# Fitting a minibinder to a biotin carboxyl carrier protein

The starting design is a 92-residue minibinder that lays a strand alongside a strand of its target, the biotin carboxyl carrier protein of acetyl-CoA carboxylase from Domibacillus. All structures and binding outcomes here are computed predictions, not laboratory measurements.

Target sequence: MIKMSDFQEMVNIIDRSSVNVFTFEYEGMKMKLEKQPVLQEKDQKQEFDVSMPNQPTLHEQTNETSKDEVISKDEVINSPMVGTFYARANEDEDPFVQAGDAVEKGQVVCIVEAMKLFNEVQADVDGEIVEVLVKDGEVVEYGQPLFKLKKRS

Starting design: SIYSRIELARRVLKKKGRDFFARYREDEENGLLIMRFRFRFKKNPPLNISIELTKEERKEIAKANGLPEDISPKELFLHFERTLADYILENQ

Predicted starting complex, target first:
Amino acid sequence: MIKMSDFQEMVNIIDRSSVNVFTFEYEGMKMKLEKQPVLQEKDQKQEFDVSMPNQPTLHEQTNETSKDEVISKDEVINSPMVGTFYARANEDEDPFVQAGDAVEKGQVVCIVEAMKLFNEVQADVDGEIVEVLVKDGEVVEYGQPLFKLKKRS
Amino acid sequence: SIYSRIELARRVLKKKGRDFFARYREDEENGLLIMRFRFRFKKNPPLNISIELTKEERKEIAKANGLPEDISPKELFLHFERTLADYILENQ
């Protein structure tokens, strides 16, 4: 049966490799190591005048209009998928956020475990947590509200 | 102690804006201890680890590692968590 040193070495090998999924089954023990693709970070590549062959014709570069829609003071962070909600990284840790906490866009506020994988859920805007709407270990649905926020005040 | 290495690894990752996720539960219906971990450091993709152990496998792993065969699910989980913490600390 495996020793912890073997477990560590398997982790090391997989983490350094291009293997994305490794399954191990020996004498009934099952272990799966899986590299999860990073969610699209800000889905935007910088668009500094990418260097294409410059045609010096005019171009306006504008960034306006991030025409954002109306931001109400009671915004909600919804679950991106069906799964089990966890408010904290480990059972013995404090929650990522609690009512009254300030949060920044991109800050991890919880995990949803789906299909044996942990998925981070991040705040979409800067704000303050008004209420945590779900308890640790509850099953949540796609689009279910998890947190209520108000914009920074 | 086992907790101090885990706590140190979490602190190291937190300085880089990342978390070390670790959870376990018992599936009483199927007699399984289910452990799940997730961490990321450097520019690597996040690594998810899922381990499912029967009661016999818990005993055999405990024995192979010099641990009590009647080790609790939480204590066995902490040894797996510590091992990952050591990996994180040695490769930061």

The binder's third strand pairs with the target's backbone at K30, K32 and E34, while its third helix rests on target M4, F7 and V11. Its first two strands meet a patch around target F118, bordered by acidic side chains. Each round is compared with the baseline, the best design so far.

## The first strand and the helices

Round 1. Gain, loss or no change from F to I at position 21?

Prediction: Gain. On the first strand, isoleucine keeps phenylalanine's contacts with target A89, I111 and F118 but gives up F96 and E120. Its compact, branched shape may fit this hydrophobic patch better. The variant becomes the baseline.

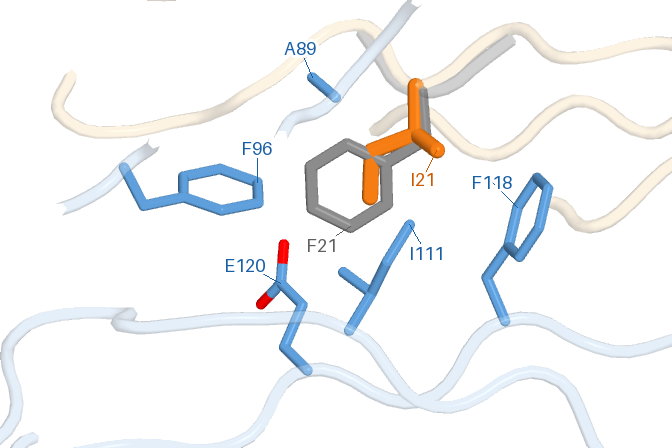
F to I at position 21, with the old side chain gray, the new one orange, and target A89, F96, I111, F118 and E120 blue. The close-ups each come from a single predicted structure, whose polar contacts are dashed; the text follows the consensus of the predictions, so the two can differ.

Round 2. Does the variant with R to L at position 10 bind less or more avidly than the baseline?

Prediction: Far less avidly. This first-helix arginine forms a salt bridge with target D92, hydrogen-bonds to N90 and touches E93. The variant cannot be placed reliably, plausibly because leucine offers this polar loop neither charge nor side-chain hydrogen bonds. Arginine stays.

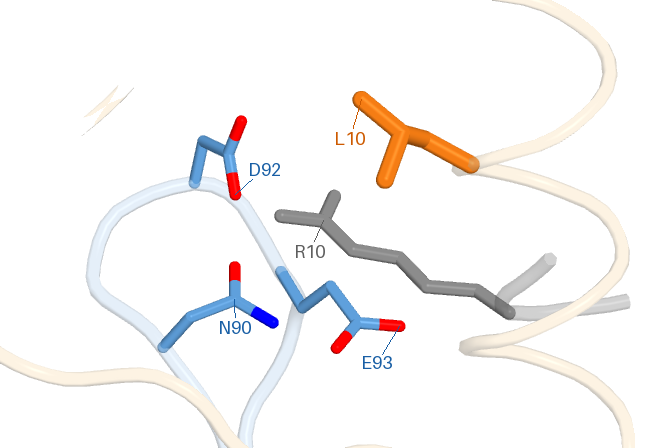
R to L at position 10, overlaid on the earlier pose beside target N90, D92 and E93.

Round 3. Does D to A at position 86 leave binding unchanged?

Prediction: No, binding goes down. The third-helix aspartate only grazes target Q8, and the variant's pose is uncertain, so contacts do not explain the loss. Aspartate is kept.

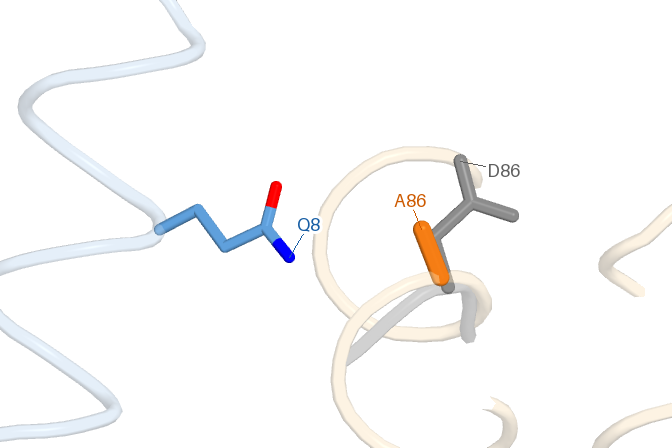
D to A at position 86, near target Q8.

Round 4. Is binding lost with E to M at position 57?

Prediction: No, there is a large gain. On the second helix, glutamate touches target G28 and M29 and hydrogen-bonds to the latter's backbone. Methionine trades that bond for contact with target Y26, whose ring probably suits a flexible, nonpolar neighbour. Binder T54 also gains a backbone hydrogen bond with target G28. The substitution carries forward.

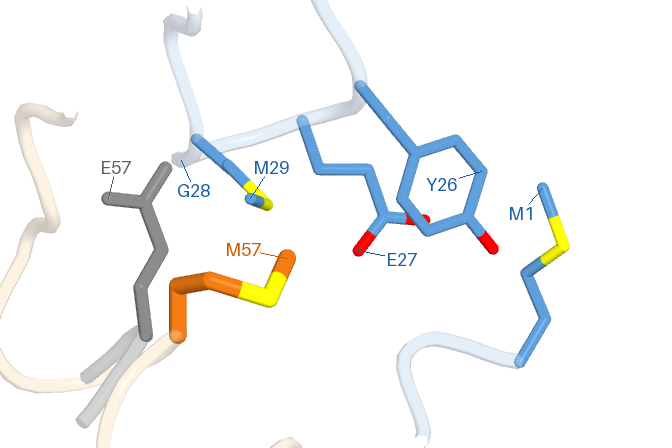
E to M at position 57, with target M1, Y26, E27, G28 and M29.

## The loops and the helical face

Round 5. Gain, loss or no change from D to T at position 19?

Prediction: Gain. The loop aspartate touches target F96 and sits near E120, another negative charge. Threonine instead hydrogen-bonds to that glutamate and contacts target V108. Turning repulsion into a hydrogen bond is the likely benefit, and threonine joins the baseline.

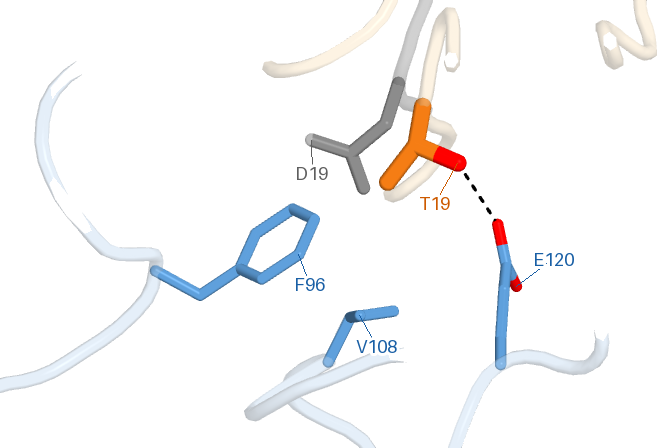
D to T at position 19, with target F96, V108 and E120.

Round 6. With F to V at position 41, does the design bind less or more avidly?

Prediction: About equally avidly. Either loop residue merely brushes target D15, which may be why size matters little. The baseline stands.

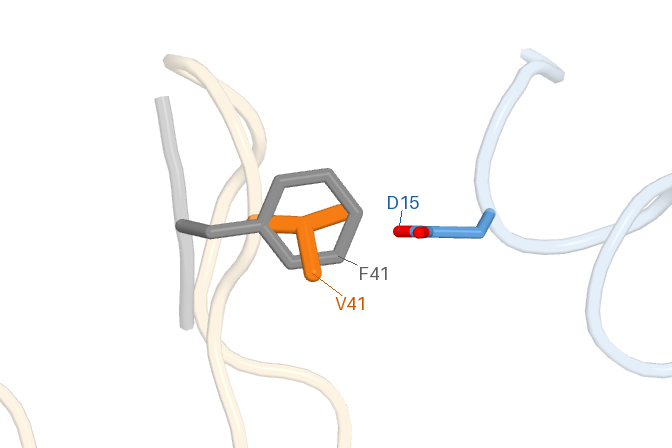
F to V at position 41, near target D15.

Round 7. Do S to A at position 50 and H to E at position 79 leave binding unchanged?

Prediction: No, binding goes down. Position 50, on the third strand, keeps its backbone pairing with target K32, and position 79, on the third helix, still hardly reaches target M4. These contacts reveal neither a cause nor a culprit. Both substitutions are dropped.

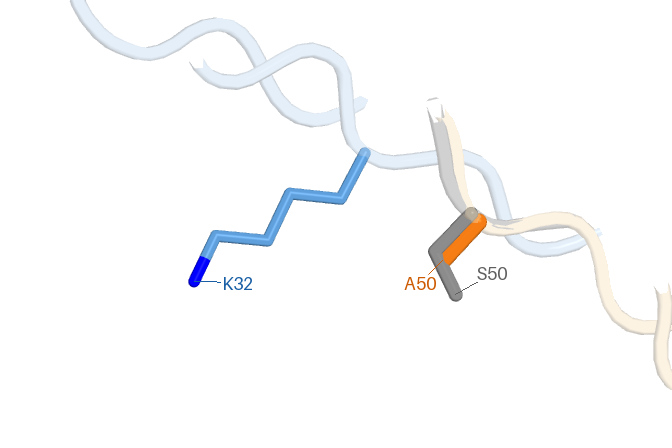
S to A at position 50, opposite target K32.

Round 8. Is binding lost with H to L at position 79?

Prediction: No, it is roughly preserved. Leucine settles against target M4, which histidine only skims, but the added hydrophobic contact brings no clear advantage. Histidine stays.

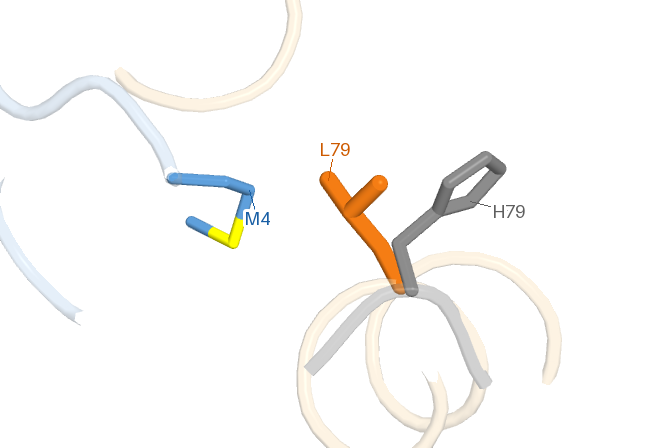
H to L at position 79, beside target M4.

## Around the target's F118 patch and N-terminal end

Round 9. Gain, loss or no change from R to L at position 38 with F to H at position 80?

Prediction: Loss. On the second strand, leucine still touches target F118 and E120 but lacks arginine's salt bridge to E120 and hydrogen bonds to Q36 and the F118 backbone. On the third helix, histidine keeps phenylalanine's contacts with target M4 and F7, though with a more polar ring. Either change could hurt, and neither is kept.

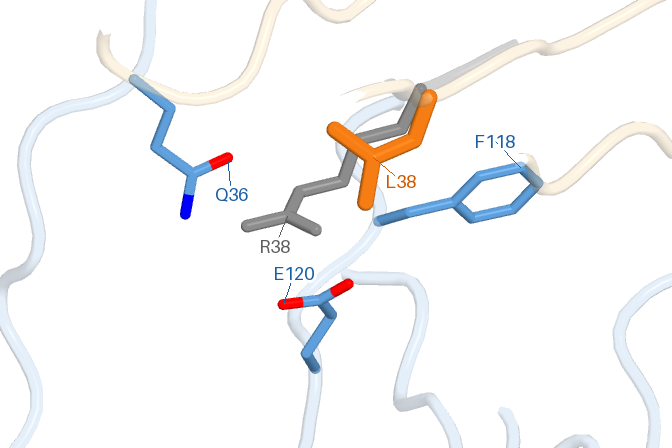
R to L at position 38, with target Q36, F118 and E120.

Round 10. With E to K at position 7 and R to Y at position 23, does the design bind less or more avidly?

Prediction: More avidly. On the first strand, tyrosine gives up a salt bridge to target D136, keeps contacts with Y86, F118 and the R88 backbone, and adds A89 and N90. On the first helix, lysine just reaches target E93, where glutamate has no lasting contact. Broader packing or better charge matching could be responsible. Both substitutions enter the baseline.

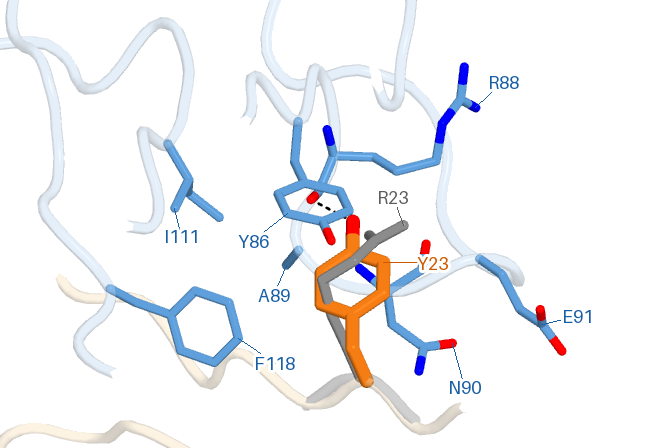
R to Y at position 23, with target residues including Y86, R88, A89, N90 and F118.

Round 11. Does L to W at position 76 leave binding unchanged?

Prediction: Yes, essentially unchanged. This third-helix leucine scarcely meets target M4, and tryptophan finds no steady partner, suggesting a peripheral site. Leucine remains.

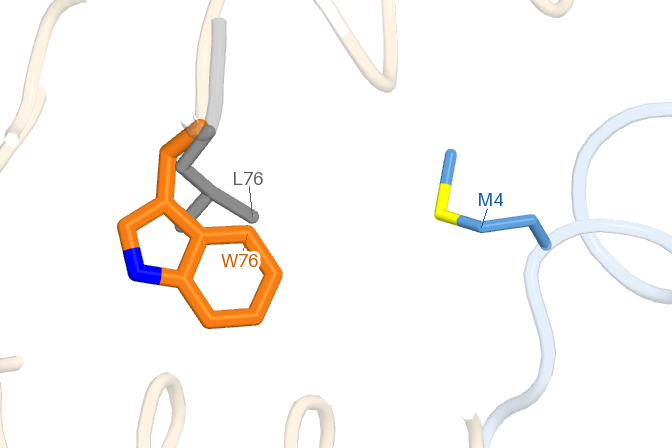
L to W at position 76, near target M4.

Round 12. Is binding lost with R to F at position 36 and L to K at position 76?

Prediction: Yes, binding declines sharply. On the second strand, phenylalanine keeps contact with target F118 but loses arginine's salt bridge to E113 and packing against K116. Lysine, like leucine, only grazes target M4. The missing bridge is a plausible cause, though neither substitution is tested alone. The baseline holds.

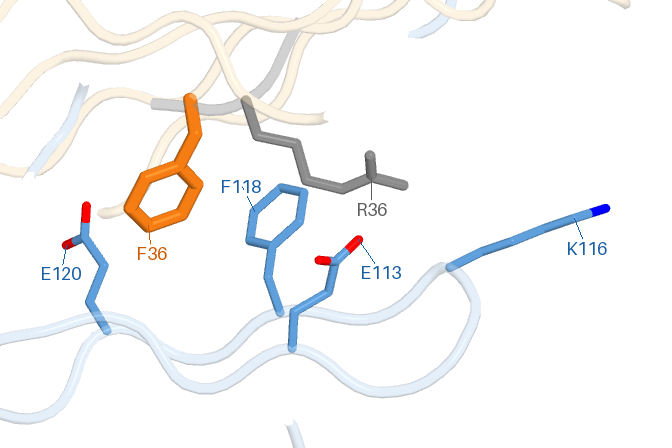
R to F at position 36, with target E113, K116, F118 and E120.

Round 13. Gain, loss or no change from R to K at position 10 with M to F at position 57?

Prediction: A large loss. Lysine preserves the baseline's salt bridge to target E93 but no longer touches N90. Phenylalanine adds target I2 and E27 to methionine's contacts. The shorter lysine or the rigid ring may fit poorly, and both are set aside.

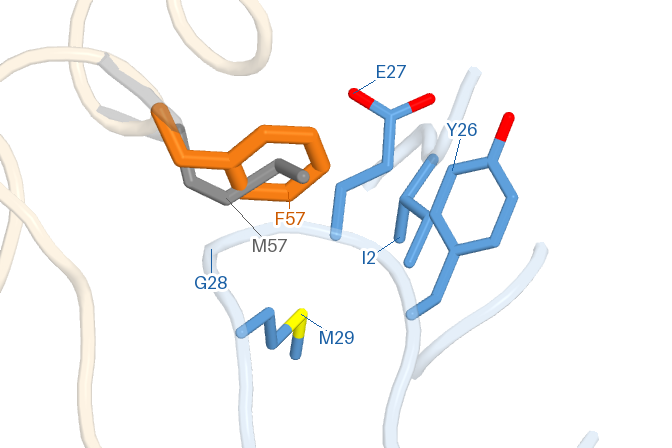
M to F at position 57, with target I2, Y26, E27, G28 and M29.

Round 14. Does A to E at position 64 make the design bind less or more avidly?

Prediction: About equally avidly. Both side chains lean on target M1 from the second helix, so there seems to be room for a longer, charged residue. Alanine stays.

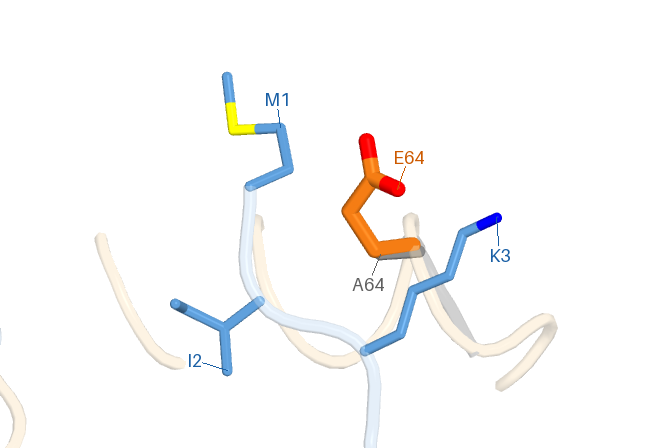
A to E at position 64, beside target M1, I2 and K3.

## Across the binder's strands

Round 15. Do F to T at position 20 and R to V at position 38 leave binding unchanged?

Prediction: No, binding goes down steeply. Loop position 20 loses a faint contact with target A89. Valine hardly reaches target E120, forfeiting arginine's salt bridge there and its hold on F118. The binder shifts, and its R10 and T19 lose their bonds to target E93 and E120, respectively. As in round 9, removing the arginine is a likely but unisolated cause. Neither substitution is kept.

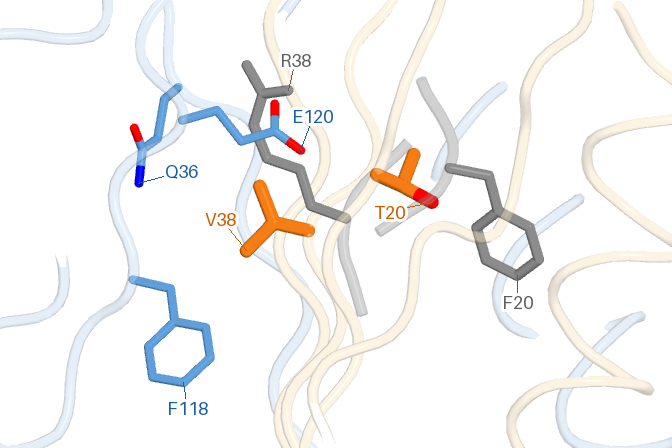
R to V at position 38 and F to T at position 20, with target Q36, F118 and E120.

Round 16. Is binding lost with I to K at position 49?

Prediction: Yes, binding declines. This third-strand isoleucine nestles against target F7, V11 and L33. Lysine loses the F7 contact and brings a charge among hydrophobic side chains, which is probably costly. Isoleucine remains.

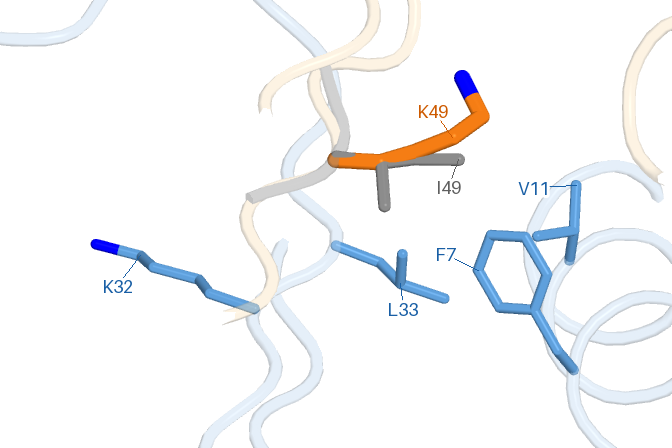
I to K at position 49, with target F7, V11, K32 and L33.

Round 17. Gain, loss or no change from I to L at position 21?

Prediction: A large loss. Leucine still touches target I111 but trades F118 for E120. Phenylalanine reaches target F118 and also ranks below isoleucine, so precise shape, perhaps branching next to the backbone, appears to matter beyond that one contact. The baseline is unchanged.

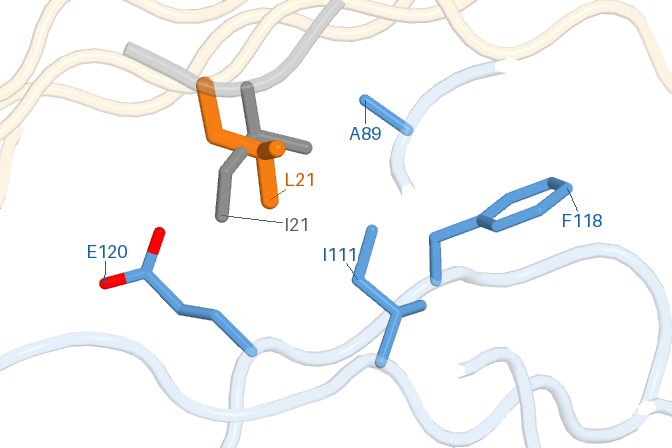
I to L at position 21, with target A89, I111, F118 and E120.

## What this target wants

The best design is the baseline from round 10, predicted to bind far better than the start. It carries E to K at position 7, D to T at 19, F to I at 21, R to Y at 23 and E to M at 57.

Final design: SIYSRIKLARRVLKKKGRTFIAYYREDEENGLLIMRFRFRFKKNPPLNISIELTKEMRKEIAKANGLPEDISPKELFLHFERTLADYILENQ

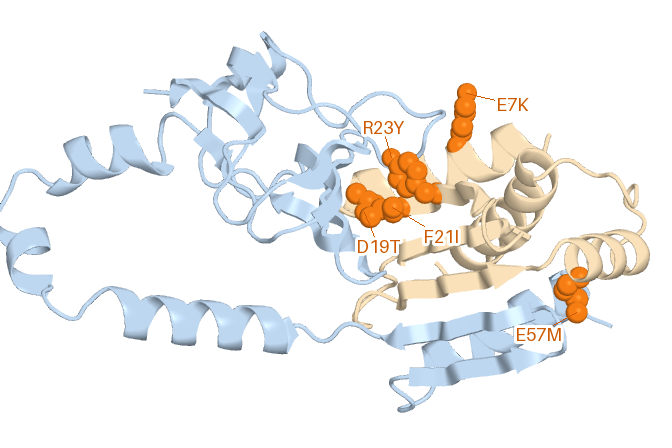
The final complex, with the target pale blue, the binder pale orange and side chains that differ from the start as orange spheres.

The predictions favor a paired third strand supported by well-fitted nonpolar side chains: isoleucine at 49 against target F7, V11 and L33, isoleucine at 21 against target I111 and F118, and methionine at 57 beside target Y26. Binder F80, T83, L84 and Y87 cover the target's helix in the model.

Near the target's acidic residues, they favor a neutral hydrogen-bonding threonine at 19 and arginine at 10. Arginines at 36 and 38, lysine at 7 and tyrosine at 23 also look favorable, though that evidence comes from paired substitutions.

The predictions argue against stripping those arginines, putting lysine at 49, treating leucine as interchangeable with isoleucine at 21, or trimming the aspartate at 86 to alanine. The single substitutions tried at 41, 64, 76 and 79 make little predicted difference.